Scientist: This site on ThiS, a sulfur carrier protein from Succinimonas, mixes exposed hydrophobic side chains with acidic ones and open backbone. How does a nanobody cover the greasy parts while satisfying the polar groups?

The target sequence is: MKIQLNGKSVETGAGTLKALLETLPDLPEHYAVALNDEIIPKERLNAAELHEGDAVEVFSFMAGGAF

The starting nanobody is: QVQLVESGGGLVQAGGSLRLSCAASGRTFSIKVMGWFRQAPGKEREIVGAIHVRFGFTYYADSVRGRVTISRDYAQNTVYLQMNSLKPEDTAVYYCAALLVVDTYGLDKPGRYDYWGQGTQVTVSS

The two are predicted to dock like this:
């Protein structure tokens, strides 16, 4: 499926936010994630399903790798 | 386009307080992160703190943690930096910065920010 990740179109086989985040290199220990402009707490990541055209924003103030 | 204007700087004695303001105008709905930075003479520009505008998450540099607070007035498109227990080492020009697209980590880096104010001088006397 095709989604928006931090403003970029990406193809992913991930069905959930948790699966998507596990594919990200250098994810900082302290991050926040939003799905379609709604913050998803870490305990709900495996229940947050991804659909075609979803917008995901992952951010952290700590230094890390680029997407 | 986004324009940023800082105000509230001045001379203050050590131990004092100042509240800086950053007024944003233009495409303010596009702003994702607002940052406060400072630059002392002969030093690199460094982060003081930042706020994710929509979600309210804040970050503060270790050198100021516990002494500063960032807040926002959504109605006026204004971000504030409340600084308490000021020290002579806090003397610097303070800049407001705006980031429109979050496409990386490390939002404590000045190179990540798209728009900058002209700065306001804060001078802390001993």
């Amino acid at each position: 499926m095709k989604i928006q990740l931090n403003g970029k179109s990406v193809e992913t086989g991930a069905g959930t936010l948790k699966a998507l985040l596990e594919t990200l290199p250098d994810l900082p220990e302290h991050y926040a994630v939003a799905l379609n402009d709604e913050i998803i707490p870490k305990e709900r990541l495996n229940a947050a399903e991804l659909h075609e055209g979803d917008a995901v924003e992952v951010f952290s103030f700590m230094a890390g790798g680029a997407f | 386009q986004v324009q940023l204007v800082e105000s509230g700087g001045g001379l203050v004695q050590a131990g004092g307080s100042l509240r800086l303001s950053c007024a944003a105008s233009g495409r303010t709905f596009s702003i994702k992160v607002m940052g406060w930075f400072r630059q002392a003479p002969g030093k690199e520009r460094e982060i003081v703190g930042a706020i994710h505008v929509r979600f309210g998450f804040t970050y503060y540099a270790d050198s100021v943690r516990g002494r500063v607070t960032i807040s926002r007035d959504y109605a006026q498109n204004t971000v504030y930096l409340q600084m308490n227990s000021l020290k002579p080492e806090d003397t610097a020009v303070y800049y407001c910065a705006a980031l429109l697209v979050v496409d990386t980590y490390g939002l404590d880096k000045p190179g990540r920010y798209d728009y900058w104010g002209q700065g306001t001088q804060v001078t802390v006397s001993s």

Colleague: Numbering runs sequentially along each chain, without an antibody scheme. The binder's CDR2 covers target A34, I39 and F59, while CDR3 hydrogen-bonds to the backbone of target F61 and M62. All structures and binding outcomes here are computed, not measured.

Scientist: Is F55Y/V102I/G106N good or bad for binding?

Colleague: Bad, by prediction. Originally, binder F55 and V102 rest on target F59, and G106 bonds to target M62's backbone. The variant has no reliable pose, so the cause is unclear.

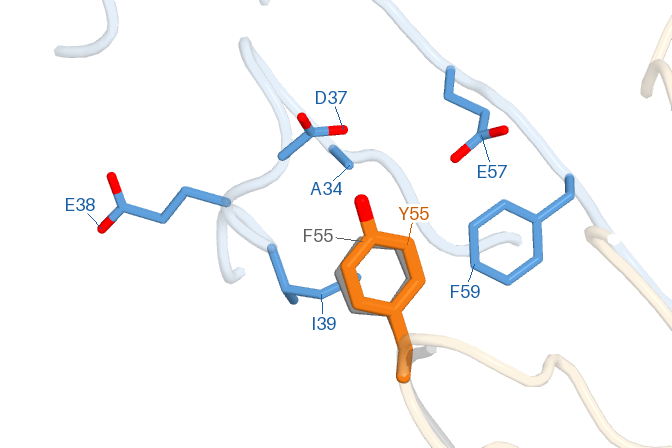
F55Y near target A34, I39 and F59, with the old side chain gray, the new orange and target residues blue. In every panel, a dashed line is a polar contact in that particular model; the text follows the consensus of the predictions, so the two can differ.

Scientist: Imagine the start with only R54Q/F55Y. How does affinity compare?

Colleague: Predicted affinity is roughly unchanged. Q54 largely gives up arginine's contact with target D37, while Y55 keeps phenylalanine's contacts with target A34, D37, I39 and F59. The added hydroxyl seems tolerated.

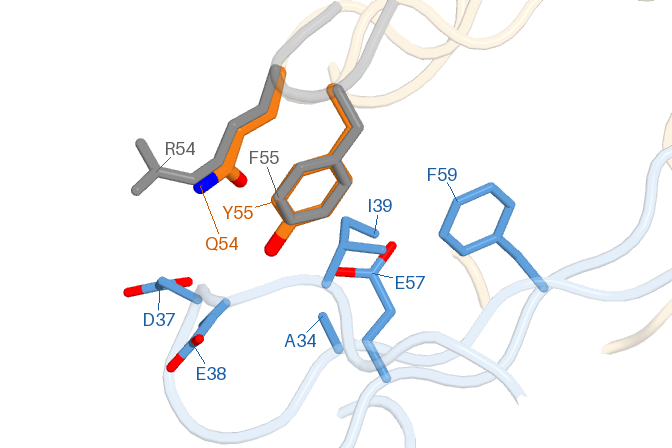
R54Q/F55Y near target D37, I39 and F59.

Scientist: Is Y59F expected to enhance or reduce affinity?

Colleague: Expected to do neither. Either ring lies against target F61 and M62, suggesting that this hydroxyl contributes little.

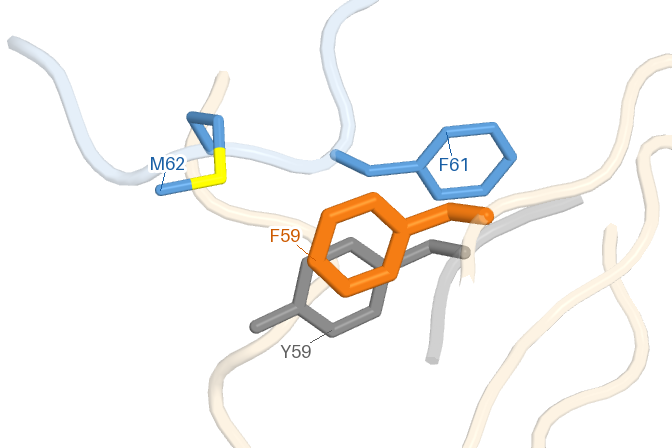
Y59F beside target F61 and M62.

Scientist: Good or bad: T58D/Y105D?

Colleague: Good, as modelled, and it becomes the current lead. Binder position 58 only grazes target F61 either way. D105 abandons tyrosine's contacts with target L27, P28 and the C-terminal tail. Elsewhere, binder K32 gains a salt bridge to target E57, V102 reaches that same glutamate, and D103 bonds to target S60's backbone. The benefit may come from the loops settling differently.

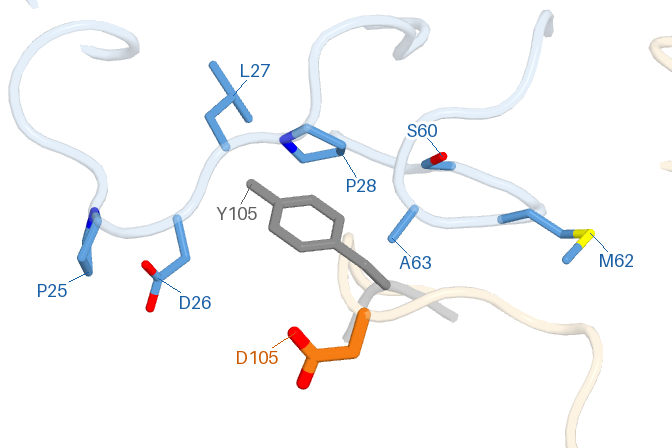
Y105D near target L27, P28 and M62.

Scientist: Suppose the current lead gains F55L/Y59N/V101L. How does it compare?

Colleague: Comparable in computed affinity. L55 covers the same patch as phenylalanine, N59 keeps target F61 but loses M62, and L101, like valine, only brushes the target around N6. Binder D103's backbone bond and L107's packing with target S60 go, at no evident net cost.

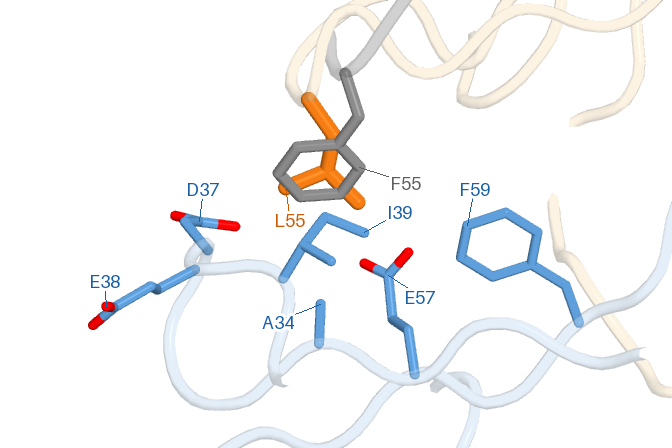
F55L near target A34, I39 and F59.

Scientist: Should V101I/L107T/D108E enhance or reduce affinity?

Colleague: It is expected to reduce it greatly, and no dependable pose emerges. Binder V101 is peripheral, but L107 and D108 both bond to target F61's backbone, with L107 also packing there. Disturbing that pairing is a plausible cause, though no substitution is isolated.

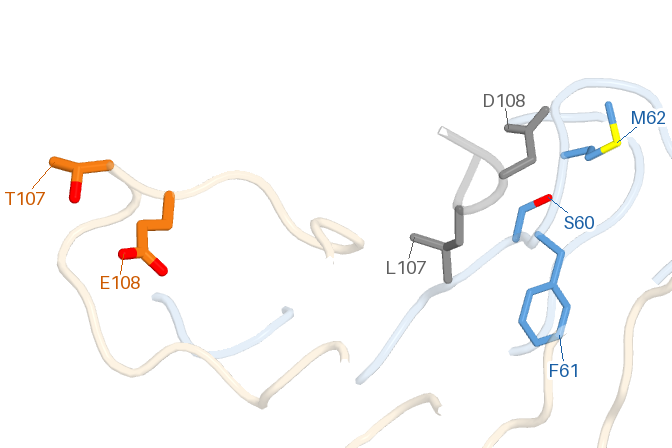
L107T/D108E laid onto the earlier design's pose, near target S60, F61 and M62.

Scientist: Is I51V good or bad?

Colleague: Neither, in the prediction. Both residues scarcely reach target F61, so losing a carbon probably matters little.

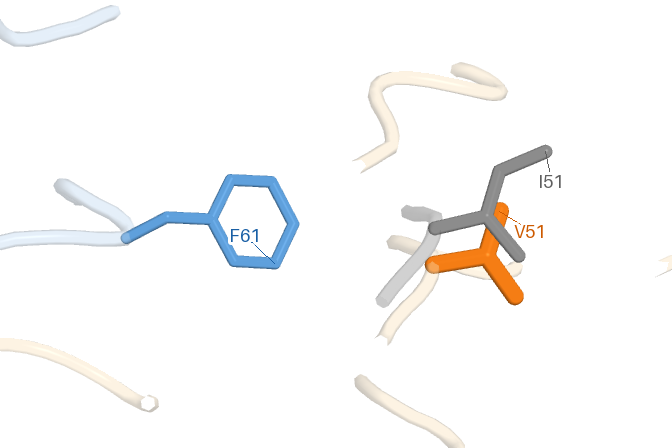
I51V near target F61.

Scientist: Picture the current lead with I51Y/H52V/F57Y. What happens to affinity?

Colleague: It is predicted to be far lower, without a trustworthy pose. In the lead, binder H52 hydrogen-bonds to target E57, F57 covers target A32, I39 and F59, and I51 hardly participates. Valine cannot make histidine's bond, but either new tyrosine could also be responsible.

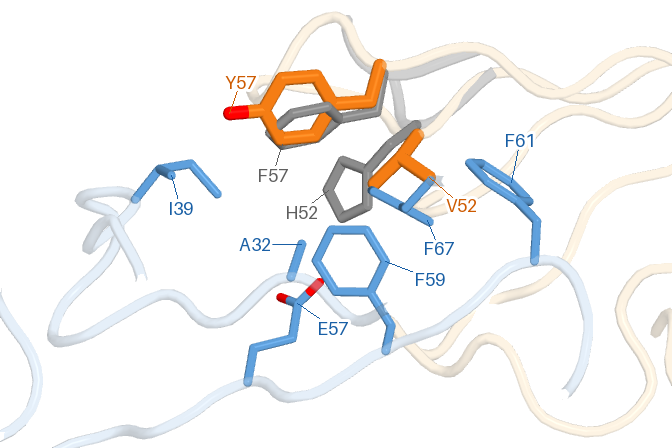
H52V/F57Y laid onto the earlier design's pose, near target I39, E57 and F59.

Scientist: Is F55Y/D58T/D103S enhancing or reducing?

Colleague: Neither is expected. Y55 holds its patch, T58 stays marginal, and S103 retains the bond to target S60, which needs only backbone atoms. Restoring threonine costs nothing apparent, hinting that Y105D drove the earlier gain.

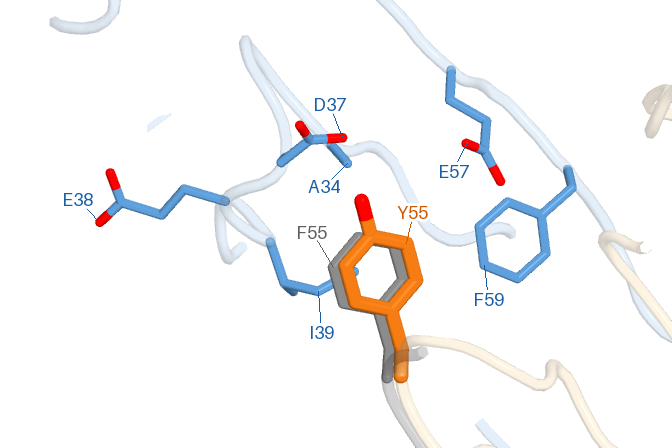
F55Y near target A34, D37 and F59.

Scientist: Good or bad for binding: V33H/F55L/L107A?

Colleague: Predicted to be bad. H33 adds target F59 to valine's contact with F61, but L55 now keeps only target D37. A107 preserves backbone bonding yet stops packing on target S60, and binder K32 and V102 lose target E57. Leucine at 55 was tolerated before, so its fit may depend on its neighbours.

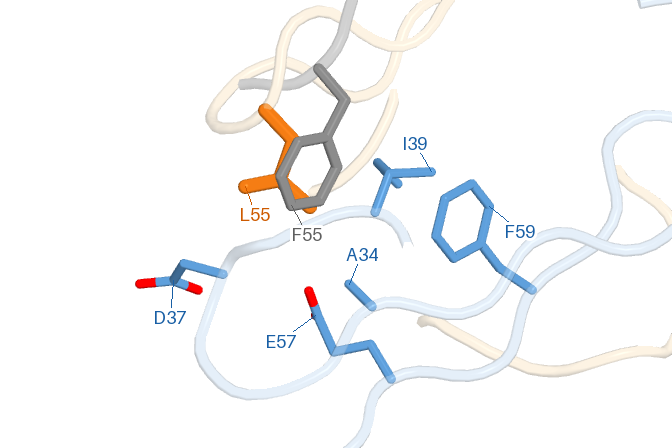
F55L near target D37, I39 and F59.

Scientist: Imagine only T104W changes. How does affinity compare?

Colleague: Modelled affinity is higher, making this the current lead. Threonine touches target P28 and V58. Tryptophan keeps both, extends to L24 and L27, and hydrogen-bonds to P25's backbone, while binder V102 gains a bond to target N6. The large indole probably suits this hydrophobic recess because it buries more surface and brings a hydrogen-bond donor.

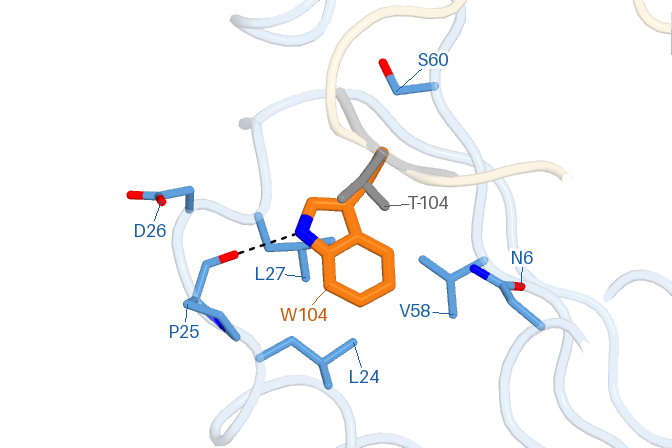
T104W among target L24, P25, L27 and V58.

Scientist: Would L107V enhance or reduce affinity?

Colleague: It is expected to do neither. Valine still contacts target F61, but loses leucine's packing on S60 and its backbone bonds to both. Binder D108's bond to F61 also goes. In possible compensation, binder G106 bonds to target S60 and V33 meets F61.

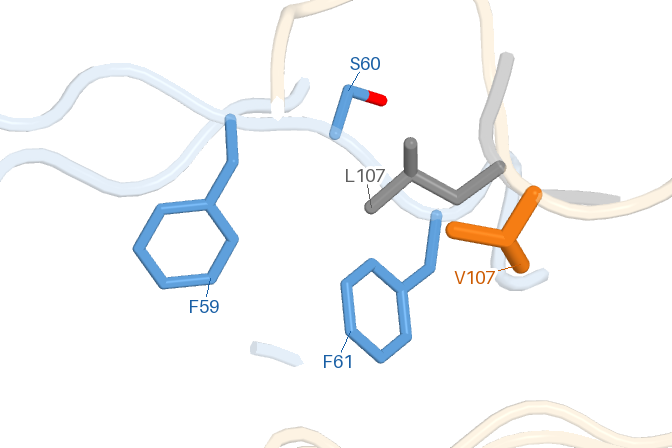
L107V beside target S60 and F61.

Scientist: Is F57M/Y59F/L107F good or bad?

Colleague: Bad, as computed. M57 preserves phenylalanine's contacts, and binder F59 keeps target F61 while trading M62 for A63. F107 still packs, but binder residues 103, 107 and 108 lose their backbone bonds to target S60 and F61. Around target F61, binder V33 and H52 replace A50. Perhaps the bulkier ring displaces CDR3, with no replacement backbone bond this time.

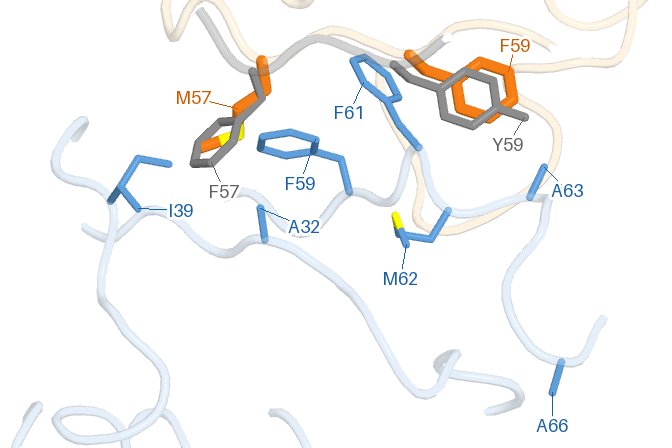
F57M/Y59F near target I39, F59 and F61.

Scientist: Suppose the current lead carries F55Y/Y59D. How does it compare?

Colleague: Its predicted affinity is lower. Y55 keeps the usual contacts, D59 keeps target F61 but exchanges M62 for F67, and binder F57 also reaches F61. Since Y55 has been tolerated, I suspect the aspartate, whose charge is costly to bury against hydrophobic residues.

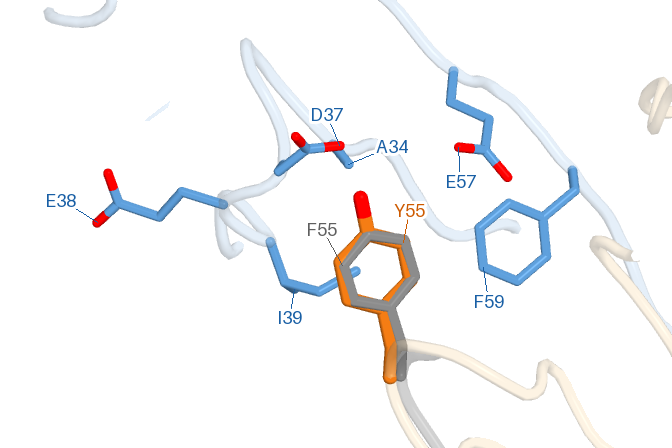
F55Y near target A34, I39 and F59.

Scientist: Is R54N/F57I/D105Y expected to be enhancing or reducing?

Colleague: Expected to be enhancing, and it becomes the current lead. N54 gives up arginine's salt bridge to target D37, and I57 keeps target I39 and F59 but loses A32. Whereas D105 only skims target A63, Y105 packs against D26 and hydrogen-bonds to P25's backbone. With W104 alongside, tyrosine may find a better seat than it had originally, though the credit cannot be divided.

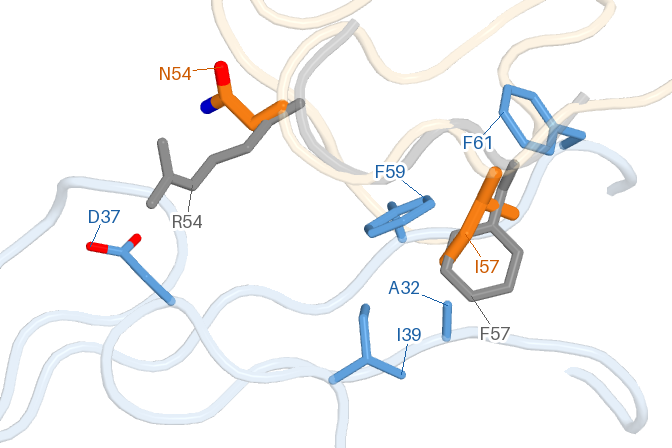
R54N/F57I near target D37, I39 and F59.

Scientist: Good or bad: H52Q/D58I?

Colleague: Very bad, by prediction, with no credible pose. Binder D58 is marginal, whereas H52 bonds to target E57 and lies against F59. Both variants replacing histidine fare very poorly, suggesting that it matters, though neither changes it alone.

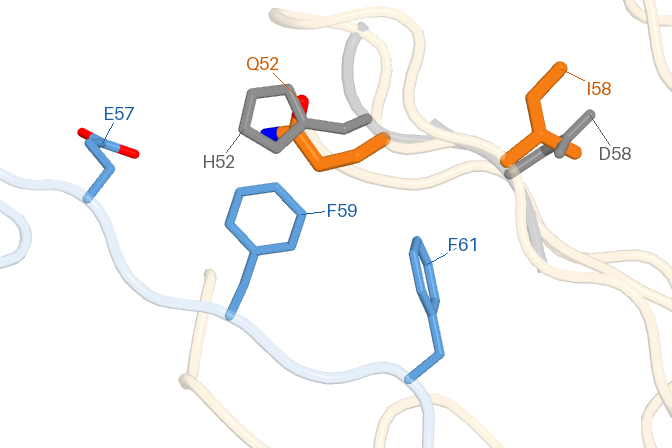
H52Q/D58I near target E57, F59 and F61.

Scientist: Which design is best overall?

Colleague: The one carrying R54N/F57I/T58D/T104W, with tyrosine restored at 105. It is predicted to bind far better than the start, through a confidently modelled interface.

Its sequence is: QVQLVESGGGLVQAGGSLRLSCAASGRTFSIKVMGWFRQAPGKEREIVGAIHVNFGIDYYADSVRGRVTISRDYAQNTVYLQMNSLKPEDTAVYYCAALLVVDWYGLDKPGRYDYWGQGTQVTVSS

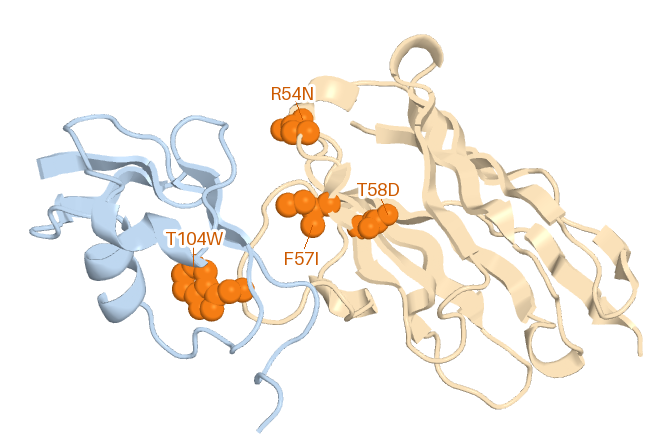
The final complex, with the target pale blue, the binder pale orange and side chains differing from the start as orange spheres.

Scientist: So what does this target want from a binder?

Colleague: The predictions favor tryptophan at binder 104, against target L24, L27, P28 and V58, with Y105 beside it reaching P25. They favor H52 and K32 facing target E57, hydrophobic side chains at binder 55 and 57 over target I39 and F59, and an uncharged residue, such as tyrosine, at 59 against target F61. CDR3 does well pairing its backbone with target S60 and F61, with leucine or valine at 107. A salt bridge from binder 54 appears dispensable. On evidence from combined substitutions, the things to avoid are replacing H52, putting aspartate at 59, and changing CDR3 in ways that undo its backbone pairing.